# Side-chain recognition in a minibinder for Cas2

The target is the CRISPR-associated endoribonuclease Cas2 from Thermotogales.

Target sequence: MSRRILLVYDVNEKRVAKVHRLLLRYLVWRQNSTFEGKLTNGAIKEMIRKISRYIKPEENDGVAIYYLSSKDSVTVEILGTDKGNKFSNFIE

Starting binder sequence: EEEEEEEEEEDEERVDRFIRAMLRFERYKHRLIRRARRSRPSPRALRWLRRLLRLQERMSAADGRRQRIAELRREIRLFTRVPRRALAVLEAQ

Co-folded model of the target and the binder:
């Protein structure tokens, strides 16, 4: 069974090329740091496992995965740092 | 059976509309963040950025929780209705 997902990442430039290249193996690149596609649950688990080895939460790397498996609902999974925190530097 | 197929087509269109809205939102967000990193935002831009922060916090607070696509899309669309002038000020900085 395949699930449709939308993935958005924000990763330090030192690691971004590796993350982007990895994601191209699983998803279709749409724009900037955003990917979209359909994956089996096994492929999703494998992708997440591999991404997790690259990202560094302590350096504010973050990935948001939007699961669109239900036509009426979306579930969000966050890997690493919540992307919302990146705006606080501009407000404070 | 015909109703099921029609409903499935409408649901797929609903998901597609959500994805397009998210792509537009991410483009604007990316441009605004990049611009704000290069220069200090004006007071008007700061008010708008605070609204963006609140939206992002709500999206993050839904981690692992199910949200309705229509509700999330509506919030994203409300954000993108920020006056074009305010967005242009940020981009001109």
């Amino acid at each position: 069974m395949s699930r449709r997902i939308l993935l958005v990442y924000d990763v330090n430039e030192k690691r971004v090329a590796k993350v982007h290249r990895l994601l191209l193996r699983y998803l279709v690149w749409r724009q900037n740091s955003t990917f979209e596609g359909k994956l089996t649950n096994g492929a999703i688990k494998e992708m997440i496992r591999k991404i997790s080895r690259y990202i560094k939460p302590e350096e504010n790397d973050g990935v948001a995965i939007y699961y669109l498996s239900s036509k009426d609902s979306v579930t969000v999974e966050i890997l690493g740092t919540d992307k919302g925190n990146k705006f606080s530097n501009f407000i404070e | 059976e015909e109703e099921e197929e029609e409903e499935e087509e409408e649901d797929e269109e609903r998901v597609d509309r959500f994805i397009r809205a998210m792509l537009r939102f991410e483009r604007y967000k990316h441009r605004l963040i990049r611009r704000a990193r290069r220069s200090r935002p004006s007071p008007r831009a700061l008010r708008w950025l605070r609204r963006l922060l609140r939206l992002q916090e709500r999206m993050s607070a839904a981690d692992g929780r199910r949200q309705r696509i229509a509700e999330l899309r509506r919030e994203i669309r409300l954000f993108t209705r920020v006056p074009r002038r305010a967005l242009a000020v940020l981009e001109a900085q």

All structures and binding effects here are predictions from modelled interfaces, not measurements.

## The binder's helices and short strand

Trial 1 makes the edits p.Ala36Phe and p.Gln56Tyr in the starting binder, the initial reference. Ala36 in helix 1 rests against target Phe90, while Gln56 in helix 2 grazes target Gly84 and Phe87. If the binder undergoes both edits, its complex is predicted to form less readily, and they are dropped. No reliable binding arrangement emerges. The added rings may crowd the interface, but neither can be singled out.

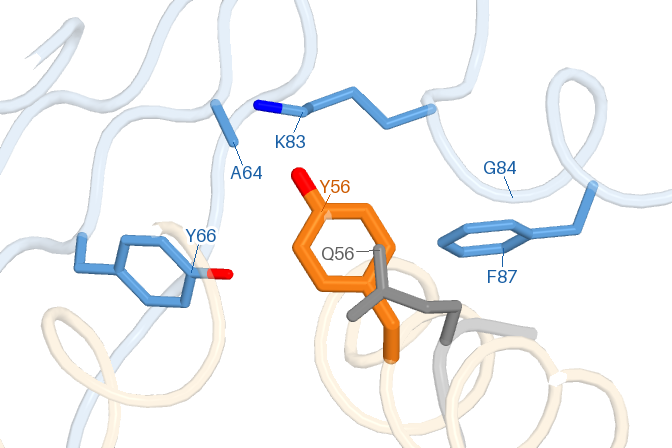
The p.Gln56Tyr variant is laid onto the earlier pose near target Tyr66, Lys83, Gly84 and Phe87, with the old side chain gray, the new one orange and target residues blue. Each close-up shows one of several predicted models, with close polar atoms joined by dashes; the text counts only contacts that most of the models share.

Trial 2 combines p.Asp11Val, p.Leu52Ala and p.Arg66Thr. Asp11 in helix 1 brushes target Lys71, Leu52 in helix 2 meets target Phe87, and Arg66 in the strand lies against target Ser73. As a result of these edits, predicted affinity increases, and the variant becomes the reference. Val11 nestles against target Ser70 and Asp72, while Ala52 makes no lasting contact. Thr66 keeps its predecessor's contact and adds a hydrogen bond to target Thr75, and binder Arg68 forms a salt bridge with target Asp72. Threonine's preference for strands may help, though the credit cannot be divided.

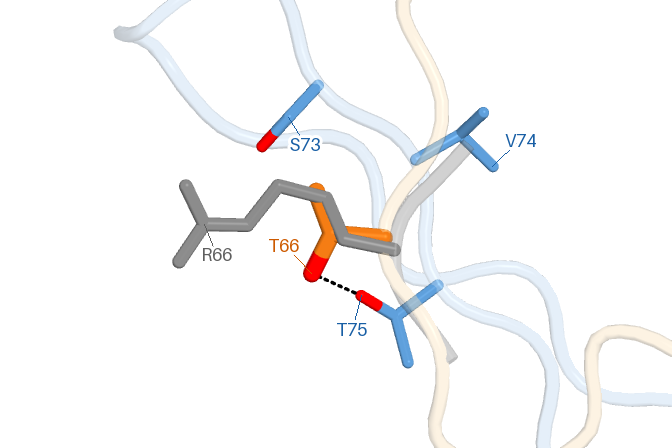
The edit p.Arg66Thr appears beside target Ser73, Val74 and Thr75.

Trial 3 introduces p.Met22Val and p.Gln67Leu. Met22 in helix 1 touches target Leu6 and Tyr66, and Gln67 in the strand pairs its backbone with target Val74. Against the reference, the predicted advantage goes to the variant, which replaces it. Val22 touches only target Leu6, binder Phe18 now reaches target Tyr66, and Leu67 preserves the backbone hydrogen bond. The shorter valine may let the helix settle differently, but its effect is not isolated.

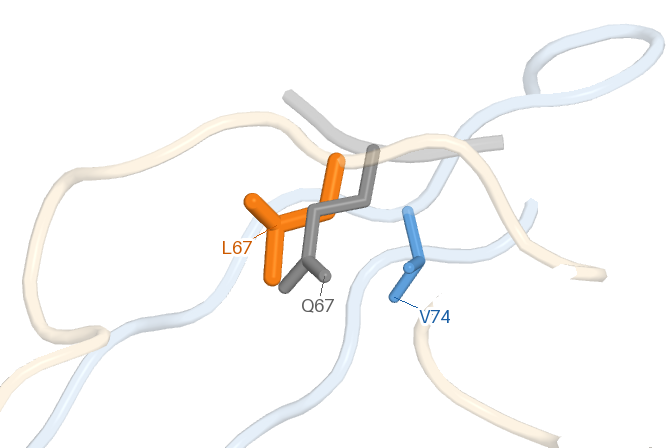
The edit p.Gln67Leu appears beside target Val74.

Trial 4 tests p.Ile69Arg at the start of helix 3. Ile69 makes a backbone hydrogen bond to target Asp72 and lies against target Asp72, Ser73 and Val74. When introduced into this binder, the edit greatly impairs predicted binding and is discarded. Arg69 keeps the backbone bond and adds a salt bridge to target Asp72, yet leaves the other two residues. An exposed charge pair apparently cannot replace snug nonpolar packing.

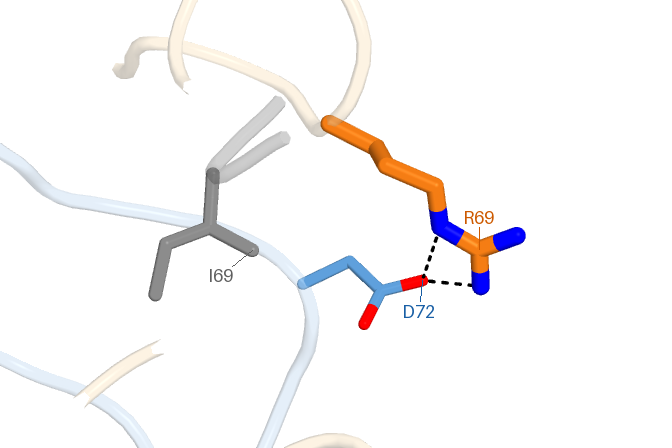
The edit p.Ile69Arg appears beside target Asp72, with the old binder laid onto the new pose.

## Helix 1 and the target's sheet

Trial 5 pairs p.Ile19Val with p.Met59Lys. Ile19 in helix 1 sits against target Leu6, Glu36 and Leu68, while Met59 in helix 2 skims target Tyr66. With both applied, binding is expected to be greatly reduced, so the reference stands. The variant has no dependable pose. Lost nonpolar surface at position 19 or a charge near the target's aromatic ring could be responsible.

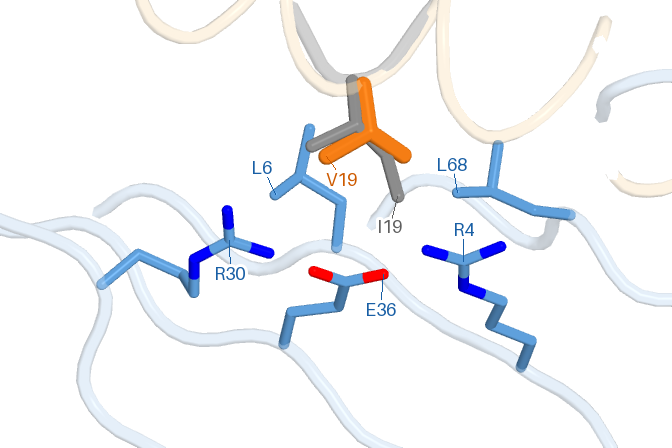
The edit p.Ile19Val appears among target Arg4, Leu6, Arg30, Glu36 and Leu68.

Trial 6 makes p.Glu26Arg and p.Leu46Phe. Glu26 in helix 1 leans on target Val8, and Leu46 in helix 2 lightly touches target Phe90 and Ile91. If the binder takes these edits, its complex is predicted to form far less readily, and neither is kept. Arg26 trades its contact for a salt bridge with target Asp82, and Phe46 only grazes target Ile91. Binder Ile19 and Leu23 also lose contacts, suggesting that helix 1 is displaced.

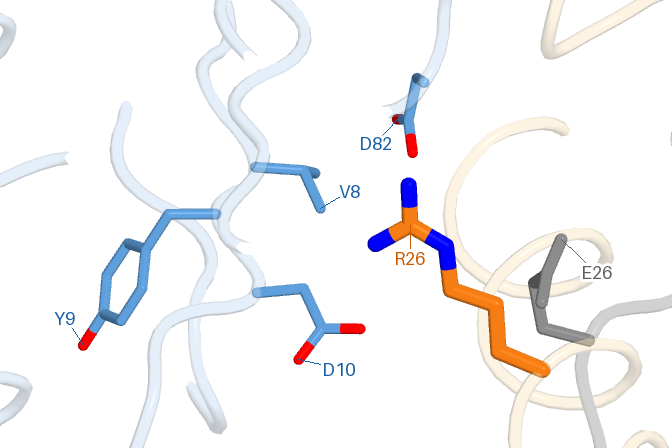
The edit p.Glu26Arg appears near target Val8, Asp10 and Asp82, with the old binder laid onto the new pose.

Trial 7 applies p.Ile19Tyr alone, replacing the side chain that meets target Leu6, Glu36 and Leu68. As a result, predicted affinity decreases, and isoleucine stays. Tyr19 reaches target Arg4 and hydrogen-bonds to the backbone of target Leu6, but gives up target Leu68. Binder Leu23 also parts from target Arg30. The long, flat ring probably fits less well than a compact branched chain.

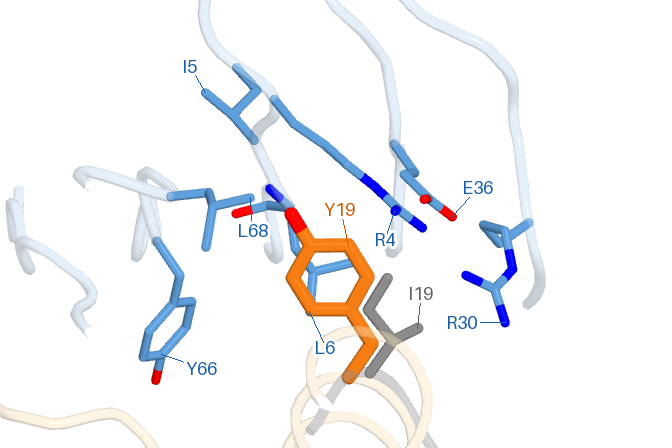
The edit p.Ile19Tyr appears among target Arg4, Leu6, Arg30, Glu36 and Leu68.

## Helix 2 and its surroundings

Trial 8 combines p.Leu53Val and p.Arg65Lys. Leu53 in helix 2 rests on target Gly84, and Arg65 in the strand pairs its backbone with target Val76. Predicted binding favors the variant over the reference, and both edits carry forward. Val53 contacts target Phe87 and Ile91, Lys65 retains the backbone pairing, and binder Lys29 gains a salt bridge to target Asp10. Valine's more hydrophobic partners offer a plausible, though untested, explanation.

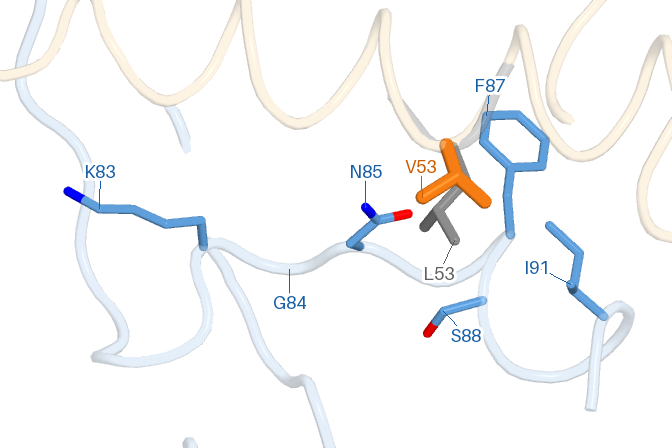
The edit p.Leu53Val appears near target Gly84, Phe87 and Ile91.

Trial 9 joins p.Ile19Val to p.Glu57Leu. Ile19 still meets target Leu6, Glu36 and Leu68, while Glu57 in helix 2 brushes target Asn85. Introduced together, the edits impair predicted binding and are set aside. Leu57 finds target Lys83, but Val19 loses target Leu68. As with tyrosine, that loss accompanies a poorer result, hinting that isoleucine's reach matters.

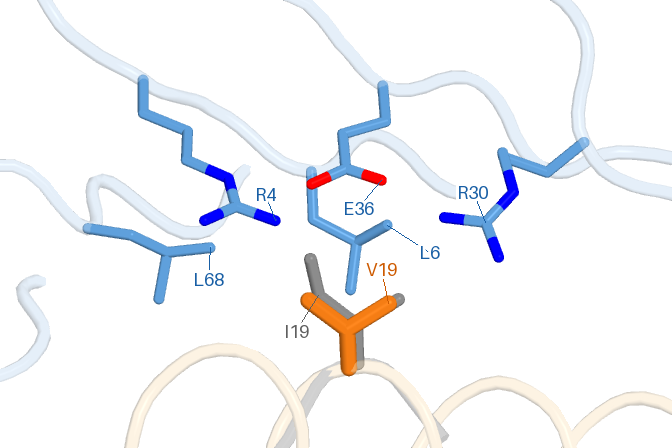
The edit p.Ile19Val appears among target Arg4, Leu6, Arg30, Glu36 and Leu68.

Trial 10 makes p.Ala62Leu at the end of helix 2, where alanine touches target Val76. With this edit applied, predicted binding is enhanced, and the variant becomes the reference. Leu62 has the same partner and probably covers its nonpolar surface more fully. Elsewhere, binder Ile33 gains target Lys86, while binder Val15 leaves target Leu68 and the salt bridge from binder Lys29 disappears.

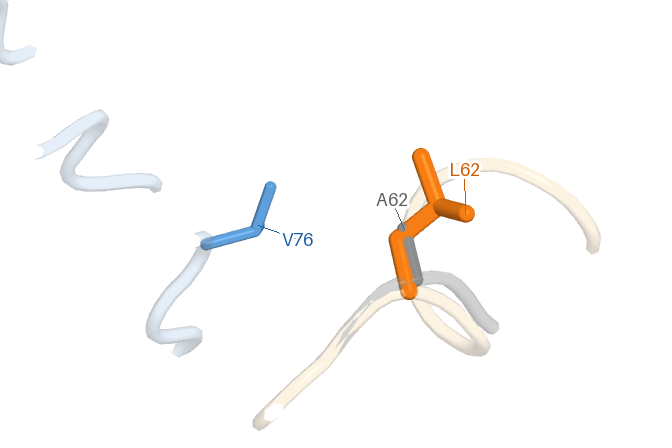
The edit p.Ala62Leu appears beside target Val76.

## Around target Gln31 and Asp72

Trial 11 introduces p.Leu23Met, p.Leu32Val and p.Ala70Gly. Leu23 in helix 1 lies against target Arg30, Gln31 and Thr34, with a backbone hydrogen bond to that glutamine. Leu32, further along, meets target Phe87, and Ala70 in helix 3 has no regular partner. If the binder undergoes these edits, its complex is predicted to form about as readily, so the reference remains. Met23 loses only target Thr34, Val32 keeps target Phe87, and Gly70 stays clear. Preserving nonpolar character at the contacting positions may explain the tolerance.

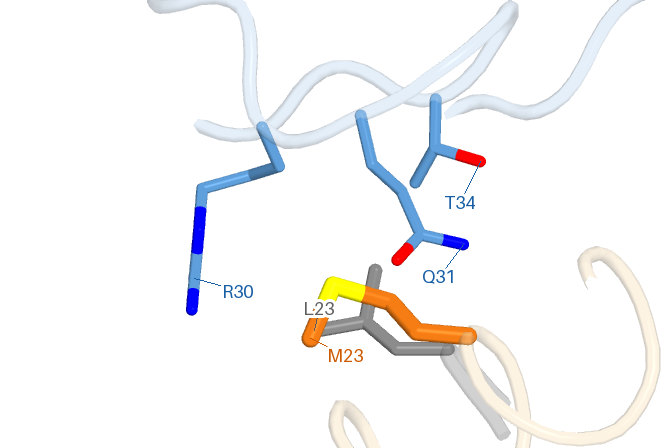
The edit p.Leu23Met appears beside target Arg30, Gln31 and Thr34.

Trial 12 pairs p.Glu12Arg with p.Ile69Thr. Glu12 in helix 1 has no stable contact, whereas Ile69 spans target Asp72, Ser73 and Val74. As a result of the pair, predicted affinity falls sharply, and both are dropped. Arg12 also finds no partner. Thr69 hydrogen-bonds to target Asp72 but loses the backbone pairing and the other two residues. This echoes trial 4, although the charge reversal at position 12 may contribute.

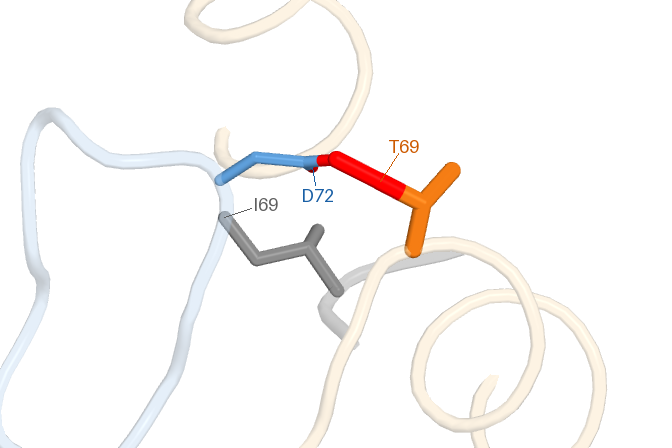
The edit p.Ile69Thr appears beside target Asp72, with the old binder laid onto the new pose.

Trial 13 combines p.Val15Ala, p.Ile19Leu and p.Arg68Leu. In helix 1, Val15 touches target Arg4 and Ile19 meets target Leu6, Glu36 and Leu68. Arg68 in the strand forms a salt bridge with target Asp72. In predicted binding, the reference has a large advantage and stays. Ala15 and the new binder Leu68 make only glancing contacts, and Leu19 retains just target Glu36. Thinner packing and the missing charge pair probably both count.

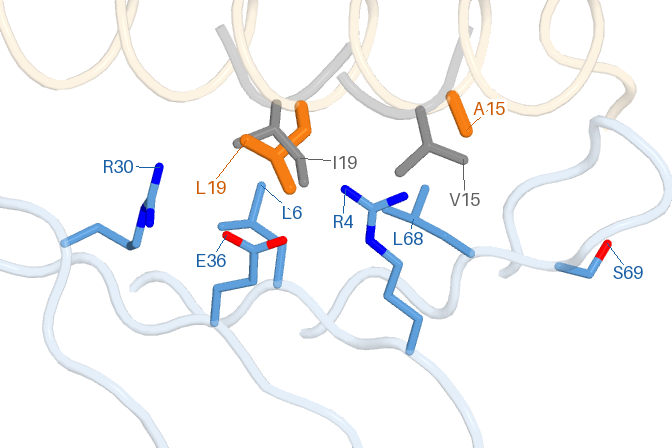
The edits p.Ile19Leu and p.Val15Ala appear near target Arg4, Leu6, Glu36 and Leu68.

Trial 14 makes p.Leu23Asn and p.Leu49Tyr. Leu23 covers target Arg30, Gln31 and Thr34, and Leu49 in helix 2 touches target Ile91. When introduced, these edits impair predicted binding and are not retained. Tyr49 adds contact with target Phe90. Asn23 hydrogen-bonds to target Thr34 but loses target Arg30 and the backbone bond to target Gln31. Despite its polar neighbors, this position may suit a nonpolar chain lying along their carbon atoms.

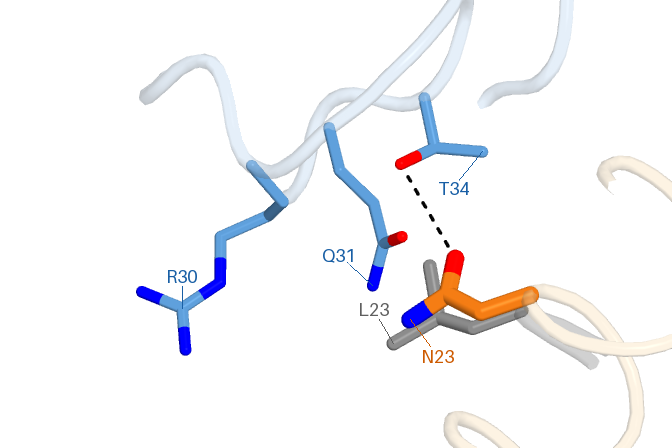
The edit p.Leu23Asn appears beside target Arg30, Gln31 and Thr34.

Trial 15 introduces p.Leu23Tyr, p.Gln56Thr and p.Arg68Met. Leu23 has the same partners, Gln56 now lies against target Lys83 and Asn85, and Arg68 pairs with target Asp72. With these applied, binding is expected to be much reduced, and the reference is unchanged. Tyr23 keeps the packing but not the backbone bond, Thr56 exchanges target Asn85 for Gly84, and Met68 touches the aspartate without a complementary charge. Any of these could contribute.

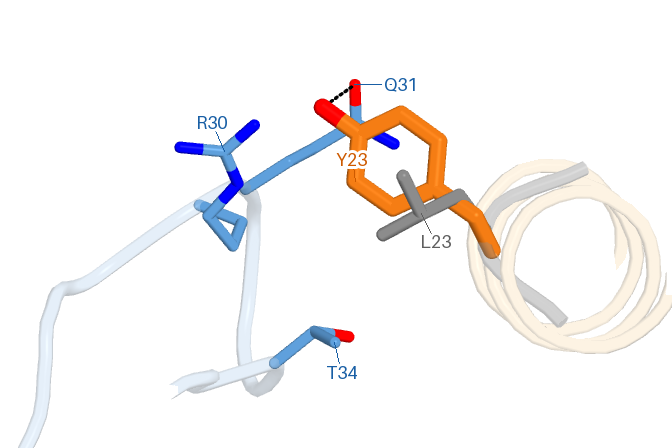
The edit p.Leu23Tyr appears beside target Arg30, Gln31 and Thr34.

Trial 16 makes p.Val11Ala, p.Leu23Gln and p.Glu26Leu, all in helix 1. Val11 touches target Ser70 and Lys71, Leu23 covers the patch around target Gln31, and Glu26 meets target Val8. If the binder undergoes these edits, its complex is predicted to form far less readily, and they are discarded. Ala11 shifts to target Asp72, Leu26 keeps target Val8, and Gln23 merely skims its surroundings. As with asparagine, a polar amide may seat poorly here, though the edits are not separated.

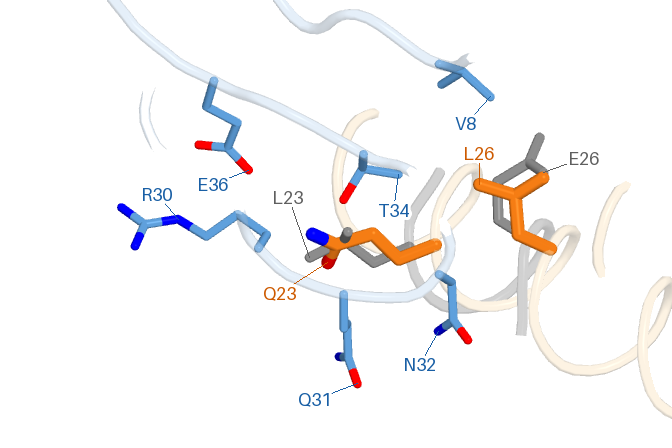
The edits p.Leu23Gln and p.Glu26Leu appear near target Val8, Arg30, Gln31 and Thr34.

## The assembled interface

The best design comes from trial 10 and carries p.Asp11Val, p.Met22Val, p.Leu52Ala, p.Leu53Val, p.Ala62Leu, p.Arg65Lys, p.Arg66Thr and p.Gln67Leu. It is predicted to bind far better than the start, with a confidently modelled interface.

Final binder sequence: EEEEEEEEEEVEERVDRFIRAVLRFERYKHRLIRRARRSRPSPRALRWLRRAVRLQERMSALDGKTLRIAELRREIRLFTRVPRRALAVLEAQ

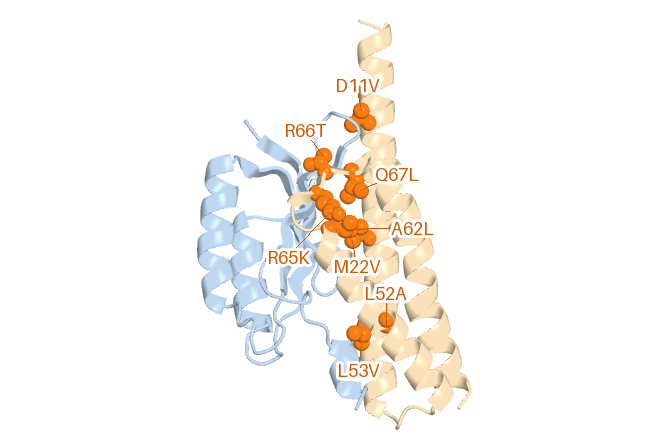
The final complex shows the target in pale blue, the binder in pale orange and side chains that differ from the start as orange spheres.

The predictions favor a binder that lays compact nonpolar side chains on the target's sheet: isoleucine at position 19 against target Leu6 and Leu68, leucine or perhaps methionine at 23 near target Gln31, leucine at 62 against target Val76, and isoleucine at 69 across target Ser73 and Val74. Single edits support the choices at 19, 62 and 69, while other preferences rest on combined edits.

The favored design also pairs its backbone with target Asp72, Val74 and Val76, with binder Thr66 bonding to target Thr75 and binder Arg68 to target Asp72. Binder Ile33, Ala36, Leu49 and Val53 cover the hydrophobic patch of target Phe87, Phe90 and Ile91.

The predictions argue against reshaping binder Ile19, placing amides or tyrosine at 23, or removing the charge at 68. Above all, they disfavor giving up close packing for a new salt bridge or hydrogen bond.